# Designing a nanobody against PilZ

A glutamate on one strand of PilZ, a pilus assembly protein from Betaproteobacteria, draws hydrogen bonds from much of the starting nanobody's CDR2 loop. The rest of the site includes an N-terminal helix, neighboring strands and loops, and a later helix. All structures and binding changes here come from computational prediction, not measurement.

Target sequence: MNASALRYNMLQFSAPNVNALYAHYINKFQNGGIFVPTSRALELGAEVIVALTLPERPERFAIGGRVAWVTPAHAQHGRRQGIGVAFEADDKSKAVRAIIETTLGDMLTSGRGTQTF

Starting nanobody: QVQLQESGGGTVQPGGSLKLSCSAAPELDFSDYILGWFRQAPGQEREFVAGIGRRGRTAYYADSVKGRFTISRDNAMNAVYLQMNSVKAEDTAVYYCAAVRLPLVGDEDEPEEYWGQGTQVTVSS

This is the structural model for those sequences.
Amino acid sequence: MNASALRYNMLQFSAPNVNALYAHYINKFQNGGIFVPTSRALELGAEVIVALTLPERPERFAIGGRVAWVTPAHAQHGRRQGIGVAFEADDKSKAVRAIIETTLGDMLTSGRGTQTF
Amino acid sequence: QVQLQESGGGTVQPGGSLKLSCSAAPELDFSDYILGWFRQAPGQEREFVAGIGRRGRTAYYADSVKGRFTISRDNAMNAVYLQMNSVKAEDTAVYYCAAVRLPLVGDEDEPEEYWGQGTQVTVSS
């Protein structure tokens, strides 16, 4: 038995392209966030780690956050069941957020609908 | 070289309470780690007892201790605790503190887990 048996909430999200990244990015959270489609039942405020892959980048980013949004099963209007994660405010999380926002560029001001706001 | 240090072990009667503590030297900042407690009885495999997230918002427990034990952390004191209530003979074991840091941006070449040396808890009538 090693310490990997310590339990934690890990979510995975891979953005295949910039449009998918935009649809899942939560700009309205104070420190940014990411919506992860999942059927997992996590409570608001639960600590999570998101393993994130961005378009056209080989790196895997791990970013800490908390559940701040829940879309239930059978949500209407094209919304998928899942969890919105608010990012932590630390410097490492800010660095990942900056990469995301650079990748999105002008899409951030487009007004297009997303999976959350 | 970095060691976690448990304390608070001892003998306690069935139904009693005991609080374990674990701390680390300042060069290991617990605030970056998921923390937990494991235990090992003689002749048994080490088993998970309780864990707590980096911010202390999420705690989780083995079924055998749920409702009786409470894990908590104090990042300012660089410490994690296990409050053991309503103890039973089957809780007799050496208790180990553990700390795990998962790779975050910039930390990918530092996969890390640390263990304490253990503290004995004996539940005897």

Numbering is sequential along each chain, not by an antibody scheme. Replacements are always in the nanobody, and each candidate is compared with the baseline, the best design so far.

## Serine in place of Arg55

With serine in place of Arg55 in CDR2, predicted binding is essentially unchanged, and the baseline stays. Arginine forms salt bridges with target Glu88 and Asp90. Serine gives these up, but keeps the backbone hydrogen bond to target Glu47 and adds another as the pose shifts. The salt bridges appear dispensable.

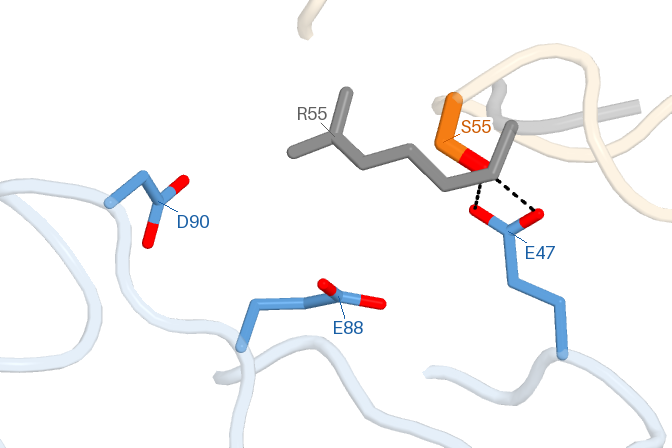
Serine (orange, new) in place of Arg55 (gray, old), with target Glu47, Glu88 and Asp90 (blue). Only one of the repeated predictions is pictured each time, with dashes for its possible hydrogen bonds; a bond that most other predictions lack is treated as absent in the text.

## Tyrosine in place of Gly36, alanine in place of Arg54

This candidate underperforms badly in silico and is dropped. In the baseline, Gly36 of CDR1 grazes target Leu6, and the Arg54 backbone bonds to target Glu47. The variant has no reliable pose. Tyrosine may crowd the helix, but the two effects cannot be separated.

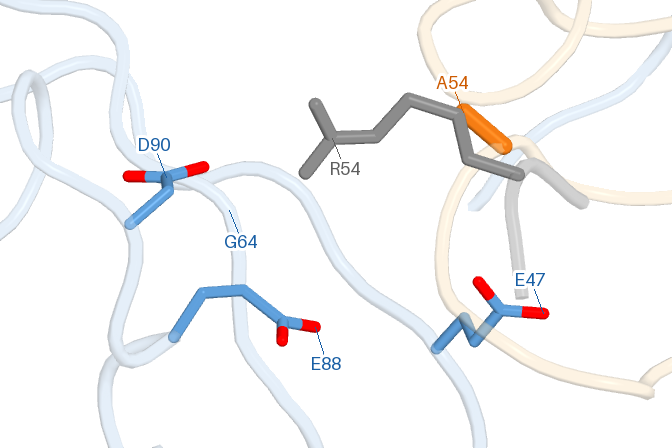
Alanine in place of Arg54, overlaid on the baseline pose, with target Glu47, Glu88 and Asp90.

## Glycine in place of Arg55, tyrosine in place of Val105

The pair is predicted to impair binding and is set aside. Val105 in CDR3 originally rests against target Phe61; the new contacts are uncertain. Since position 55 tolerates serine, lost charge is an unlikely explanation. Glycine's flexibility or tyrosine's bulk could be responsible.

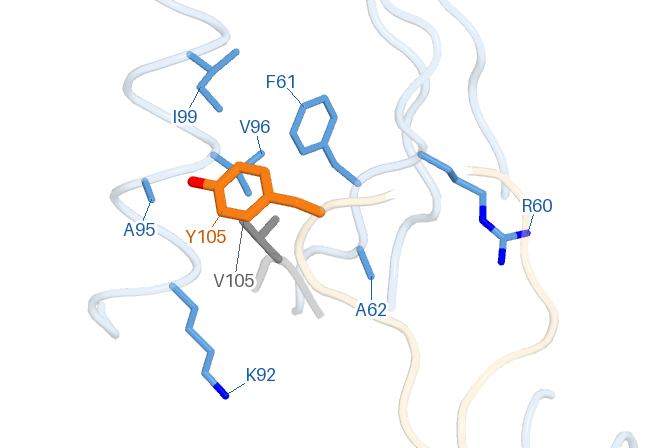
Tyrosine in place of Val105, near target Arg60, Phe61 and Ala62.

## Methionine in place of Ala98, glutamine in place of Asp107

The predicted effect of these CDR3 replacements is strongly negative, so neither is kept. Ala98 brushes target Ala3 and Leu6, while Asp107 has no persistent partner. Methionine may be too long for the space, though without a dependable pose this remains conjecture.

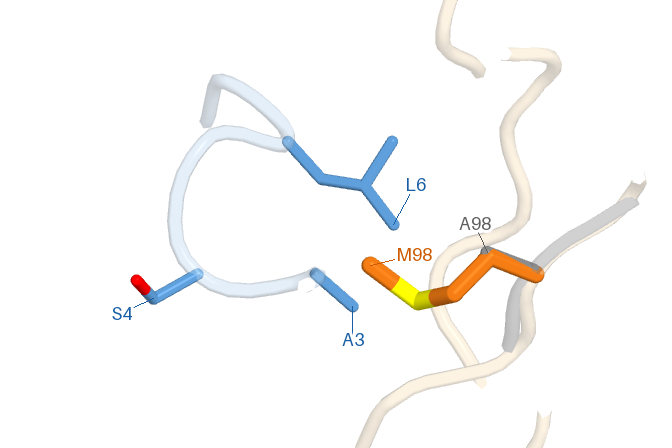
Methionine in place of Ala98, overlaid on the baseline pose, with target Ala3, Ser4 and Leu6.

## Arginine in place of Gly53, phenylalanine in place of Tyr60

Together, these CDR2 replacements are predicted to destabilize the complex severely, and both are discarded. Gly53 lies at the edge of contact with target Glu47, and Tyr60 leans on target Arg7. The variant cannot be placed confidently, leaving added bulk and the lost hydroxyl as possible causes.

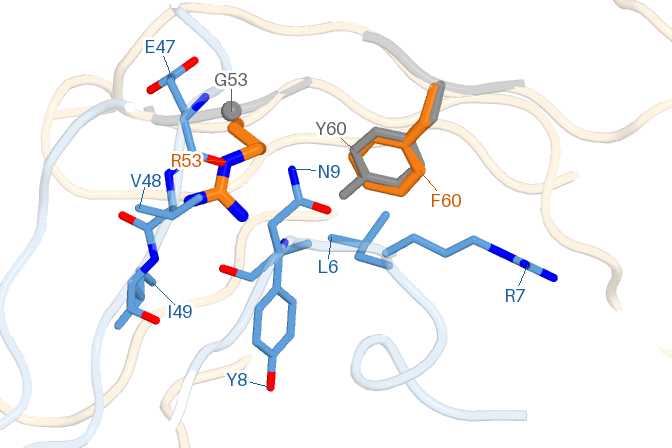
Arginine in place of Gly53 and phenylalanine in place of Tyr60, overlaid on the baseline pose, near target Arg7 and Glu47.

## Phenylalanine in place of Leu104

This candidate performs on a par with the baseline in silico and is not adopted. Leucine in CDR3 touches target Ala62 and Lys92; the ring reaches Lys92, Ala95 and Val96 on the later helix. Meanwhile, nanobody Ile34 loses target Leu6, so gains and losses may cancel.

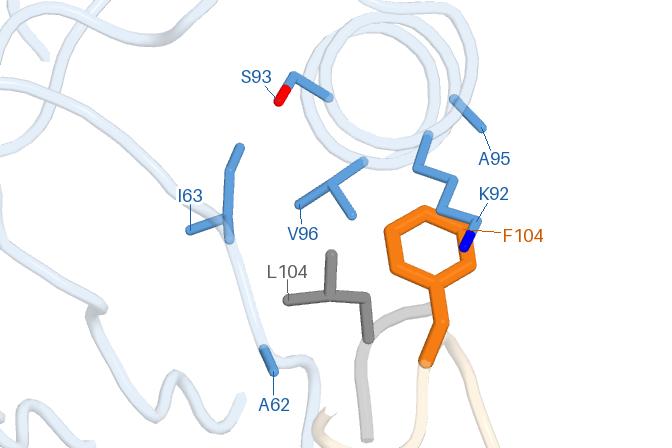
Phenylalanine in place of Leu104, with target Ala62, Lys92, Ala95 and Val96.

## Proline in place of Gly36

Proline here is predicted to impair binding severely and is rejected. Glycine's light contact with target Leu6 gives way to an unresolved pose. Proline restricts the backbone and removes an amide hydrogen, which could distort this part of the nanobody.

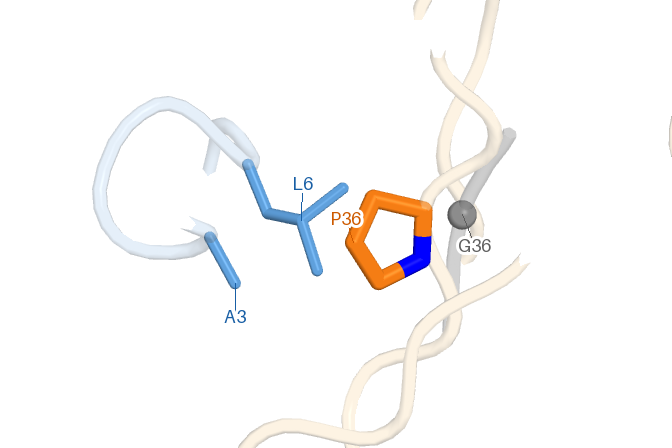
Proline in place of Gly36, overlaid on the baseline pose, with target Ala3 and Leu6.

## Arginine in place of Gly36

Arginine underperforms by a wide margin in silico, leaving the baseline intact. Again, no trustworthy pose emerges. Aromatic, cyclic and charged residues have all appeared here in poor candidates, suggesting that the position needs glycine's small size or backbone freedom beside target Leu6.

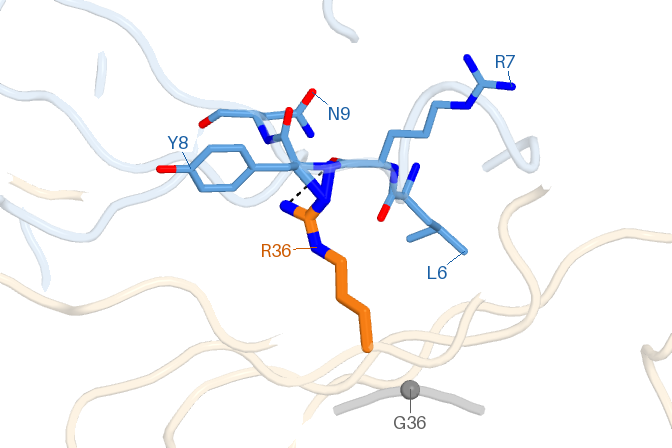
Arginine in place of Gly36, near target Leu6, Arg7 and Tyr8.

## Valine in place of Ile34

This CDR1 replacement is predicted to improve binding greatly and becomes the baseline. Isoleucine contacts target Leu6 and Tyr8; valine, one carbon smaller, contacts Leu6 and Met10. Nanobody Phe38, Arg54 and Val100 gain target Ala3, Ile49 and Arg7, respectively, and nanobody Arg101 no longer sits near the like-charged target Lys92. A smaller hydrophobic group may let the whole face settle better.

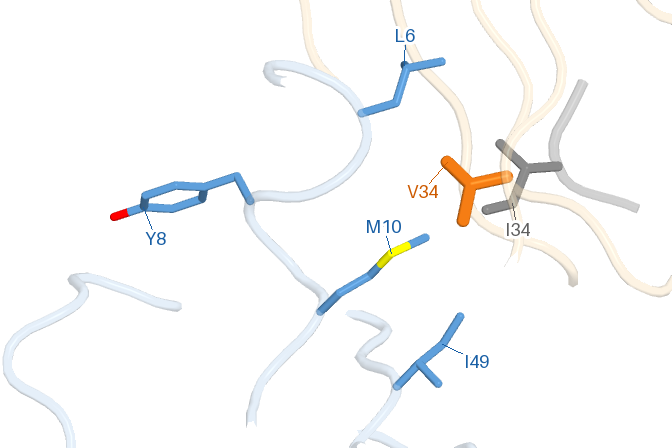
Valine in place of Ile34, with target Leu6, Tyr8, Met10 and Ile49.

## Threonine in place of Asp107

The predicted effect is positive, and threonine joins Val34 in the baseline. Aspartate has no lasting contact, whereas threonine lies against target Glu59. Removing a negative charge plausibly lets CDR3 approach this acidic residue. Elsewhere, nanobody Arg54 gains a salt bridge to target Glu88, while Arg55 loses its bridge to Asp90.

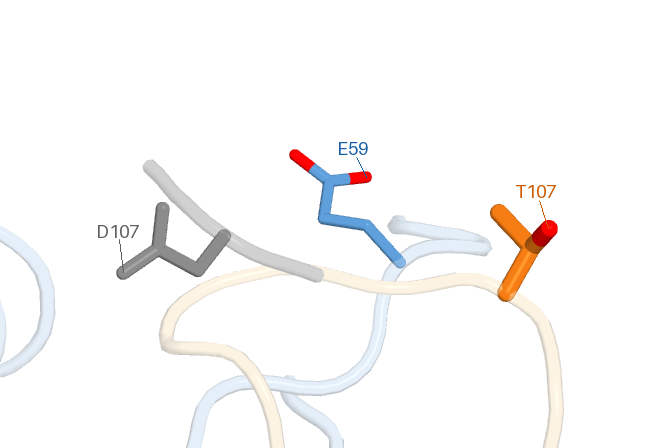
Threonine in place of Asp107 beside target Glu59, with the earlier nanobody overlaid on the new pose.

## Histidine in place of Leu102

Histidine makes little difference in silico, so leucine remains. In the current baseline, this CDR3 leucine touches target Met10 and Arg60. Histidine contacts Met10, Ile49 and Ala51 and hydrogen-bonds to the target's Leu11 backbone. The new bond may only repay the cost of partly burying a polar ring.

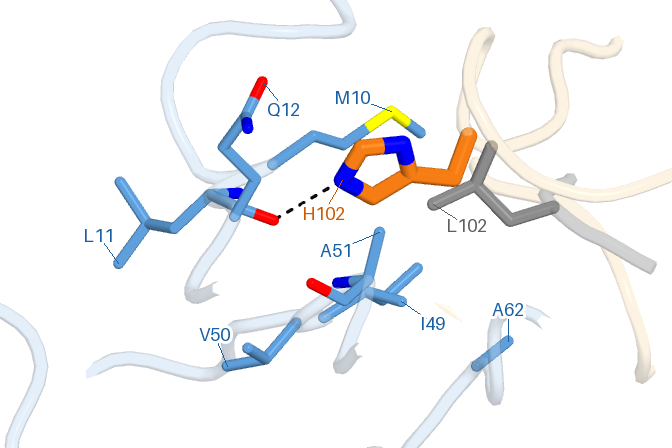
Histidine in place of Leu102, with target Met10, Leu11, Ile49 and Ala51.

## Lysine in place of Leu104, aspartate in place of Gly106

These replacements are predicted to destabilize the complex and are not retained. In the baseline, Leu104 and Gly106 pair backbone to backbone with target Ala62 and Arg60, respectively. Neither new residue holds a steady contact, and neighboring Pro103 and Val105 lose contacts too. The CDR3 segment seems to peel away, though either charge could be the cause.

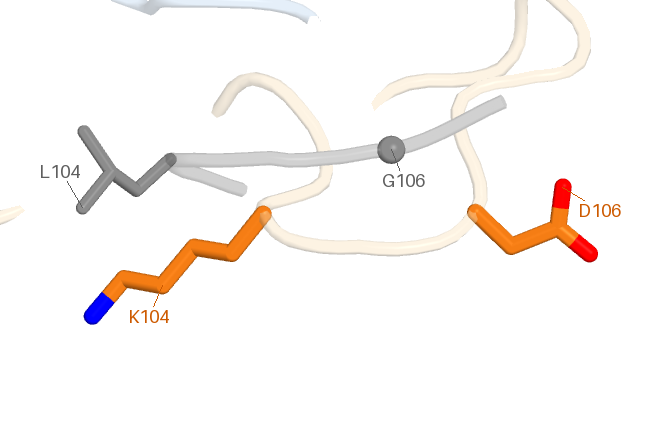
Lysine in place of Leu104 and aspartate in place of Gly106, with the earlier nanobody overlaid on the new pose and no target residue close enough to draw.

## Leucine in place of Ala98

Leucine is predicted to impair binding sharply, and alanine stays. The larger side chain presses against target Ala3 and Leu6, where alanine only skims Leu6. However, nanobody Arg54 and Glu113 lose hydrogen bonds to target Glu47 and Ala3. Leucine may act as a wedge, making local contact at the expense of the wider interface.

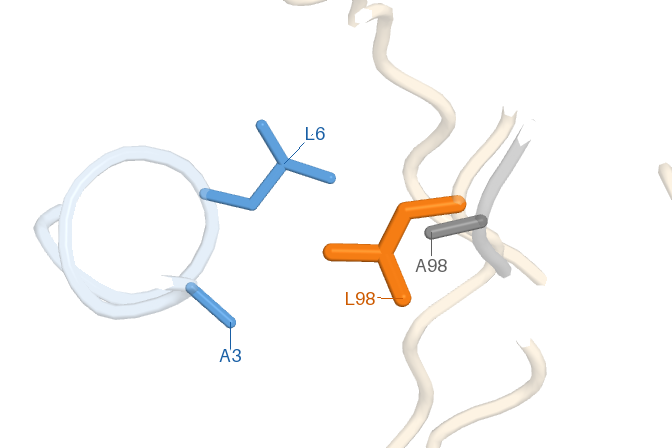
Leucine in place of Ala98, with target Ala3 and Leu6.

## Lysine in place of Arg55

The predicted effect is neutral, and the baseline is unchanged. Lysine preserves the backbone bond to target Glu47 and moves the salt bridge from target Glu88 to Asp90. As with serine, the backbone seems to matter more than the side chain.

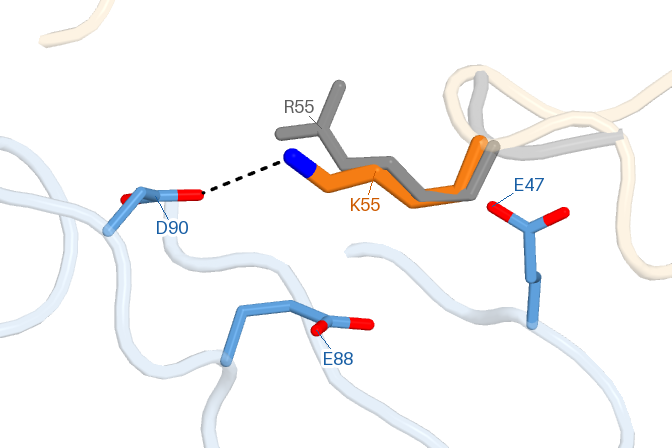
Lysine in place of Arg55, with target Glu47, Glu88 and Asp90.

## Tryptophan in place of Tyr60, phenylalanine in place of Leu104

This candidate outperforms the baseline in silico, and both replacements are carried forward. Tyrosine hydrogen-bonds to the target's Leu6 backbone; tryptophan bonds to the Ala5 backbone and spreads across Leu6, Tyr8 and Asn9. Phenylalanine keeps leucine's contacts with target Ala62 and Lys92 and adds Phe61 and Val96. Both rings plausibly cover more surface. Phenylalanine alone is neutral on the starting design, but that different background prevents crediting tryptophan alone.

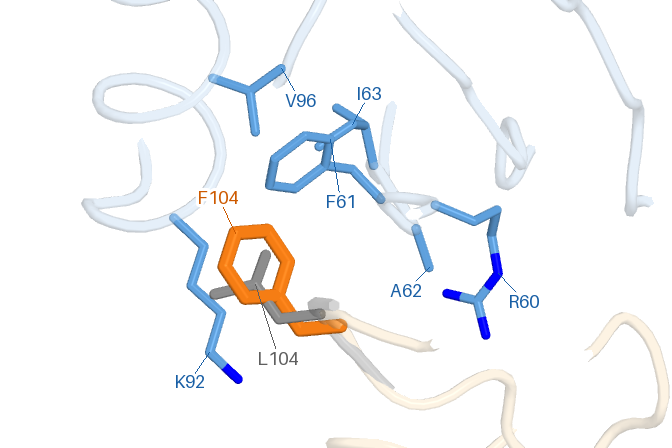
Phenylalanine in place of Leu104, with target Phe61, Ala62, Lys92 and Val96.

## Leucine in place of Ala98, leucine in place of Glu113

The predicted effect is strongly negative, and the pair is discarded. Leu98 again bears on target Leu6. In CDR3, Leu113 keeps glutamate's contact with target Ala3 but cannot form its salt bridge to Arg7. Because Leu98 alone carries a large predicted penalty, the cost of losing that bridge is unclear.

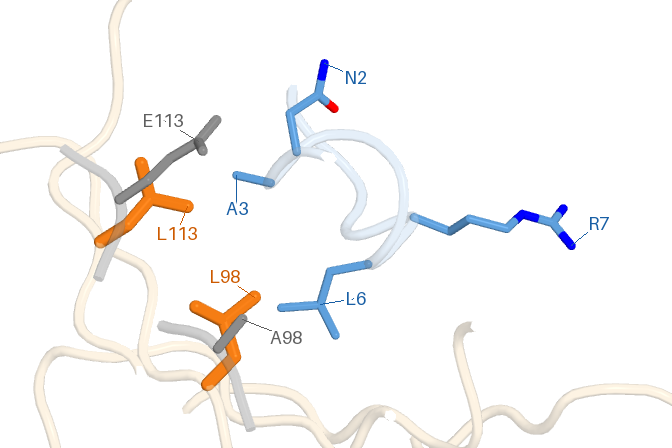
Leucine in place of both Ala98 and Glu113, with target Ala3, Leu6 and Arg7.

## The final design

The best design combines Val34, Trp60, Phe104 and Thr107. It far outperforms the start in silico, with a confidently predicted interface.

Final nanobody: QVQLQESGGGTVQPGGSLKLSCSAAPELDFSDYVLGWFRQAPGQEREFVAGIGRRGRTAWYADSVKGRFTISRDNAMNAVYLQMNSVKAEDTAVYYCAAVRLPFVGTEDEPEEYWGQGTQVTVSS

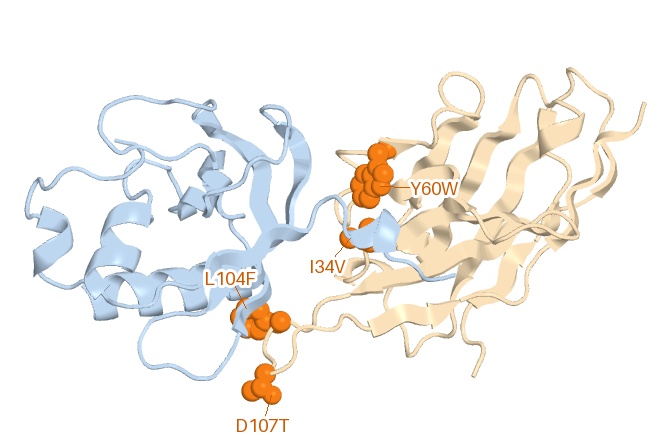
The final complex, with the target pale blue, the nanobody pale orange and the replaced side chains as orange spheres.

## What PilZ wants from a binder

Around target Ala3, Leu6 and Met10, the predictions favor a closely fitted hydrophobic face: compact Val34 alongside nanobody Phe38 and Val100, with Gly36 and Ala98 left small. As a pair, Trp60 and Phe104 are favored, one beside the target's N-terminal helix and the other among target Phe61, Lys92 and Val96.

Backbone hydrogen bonds appear to anchor the rest, from CDR2 to target Glu47 and from CDR3 to target Arg60 and Ala62. Nanobody position 55 accepts serine, lysine or arginine. Position 107 favors neutral threonine over aspartate, although its contact with target Glu59 does not persist in the final model.

The predictions argue against replacing Gly36, enlarging Ala98, or introducing charges at 104 and 106 together. Added contacts seem to help only when the surrounding interface stays seated.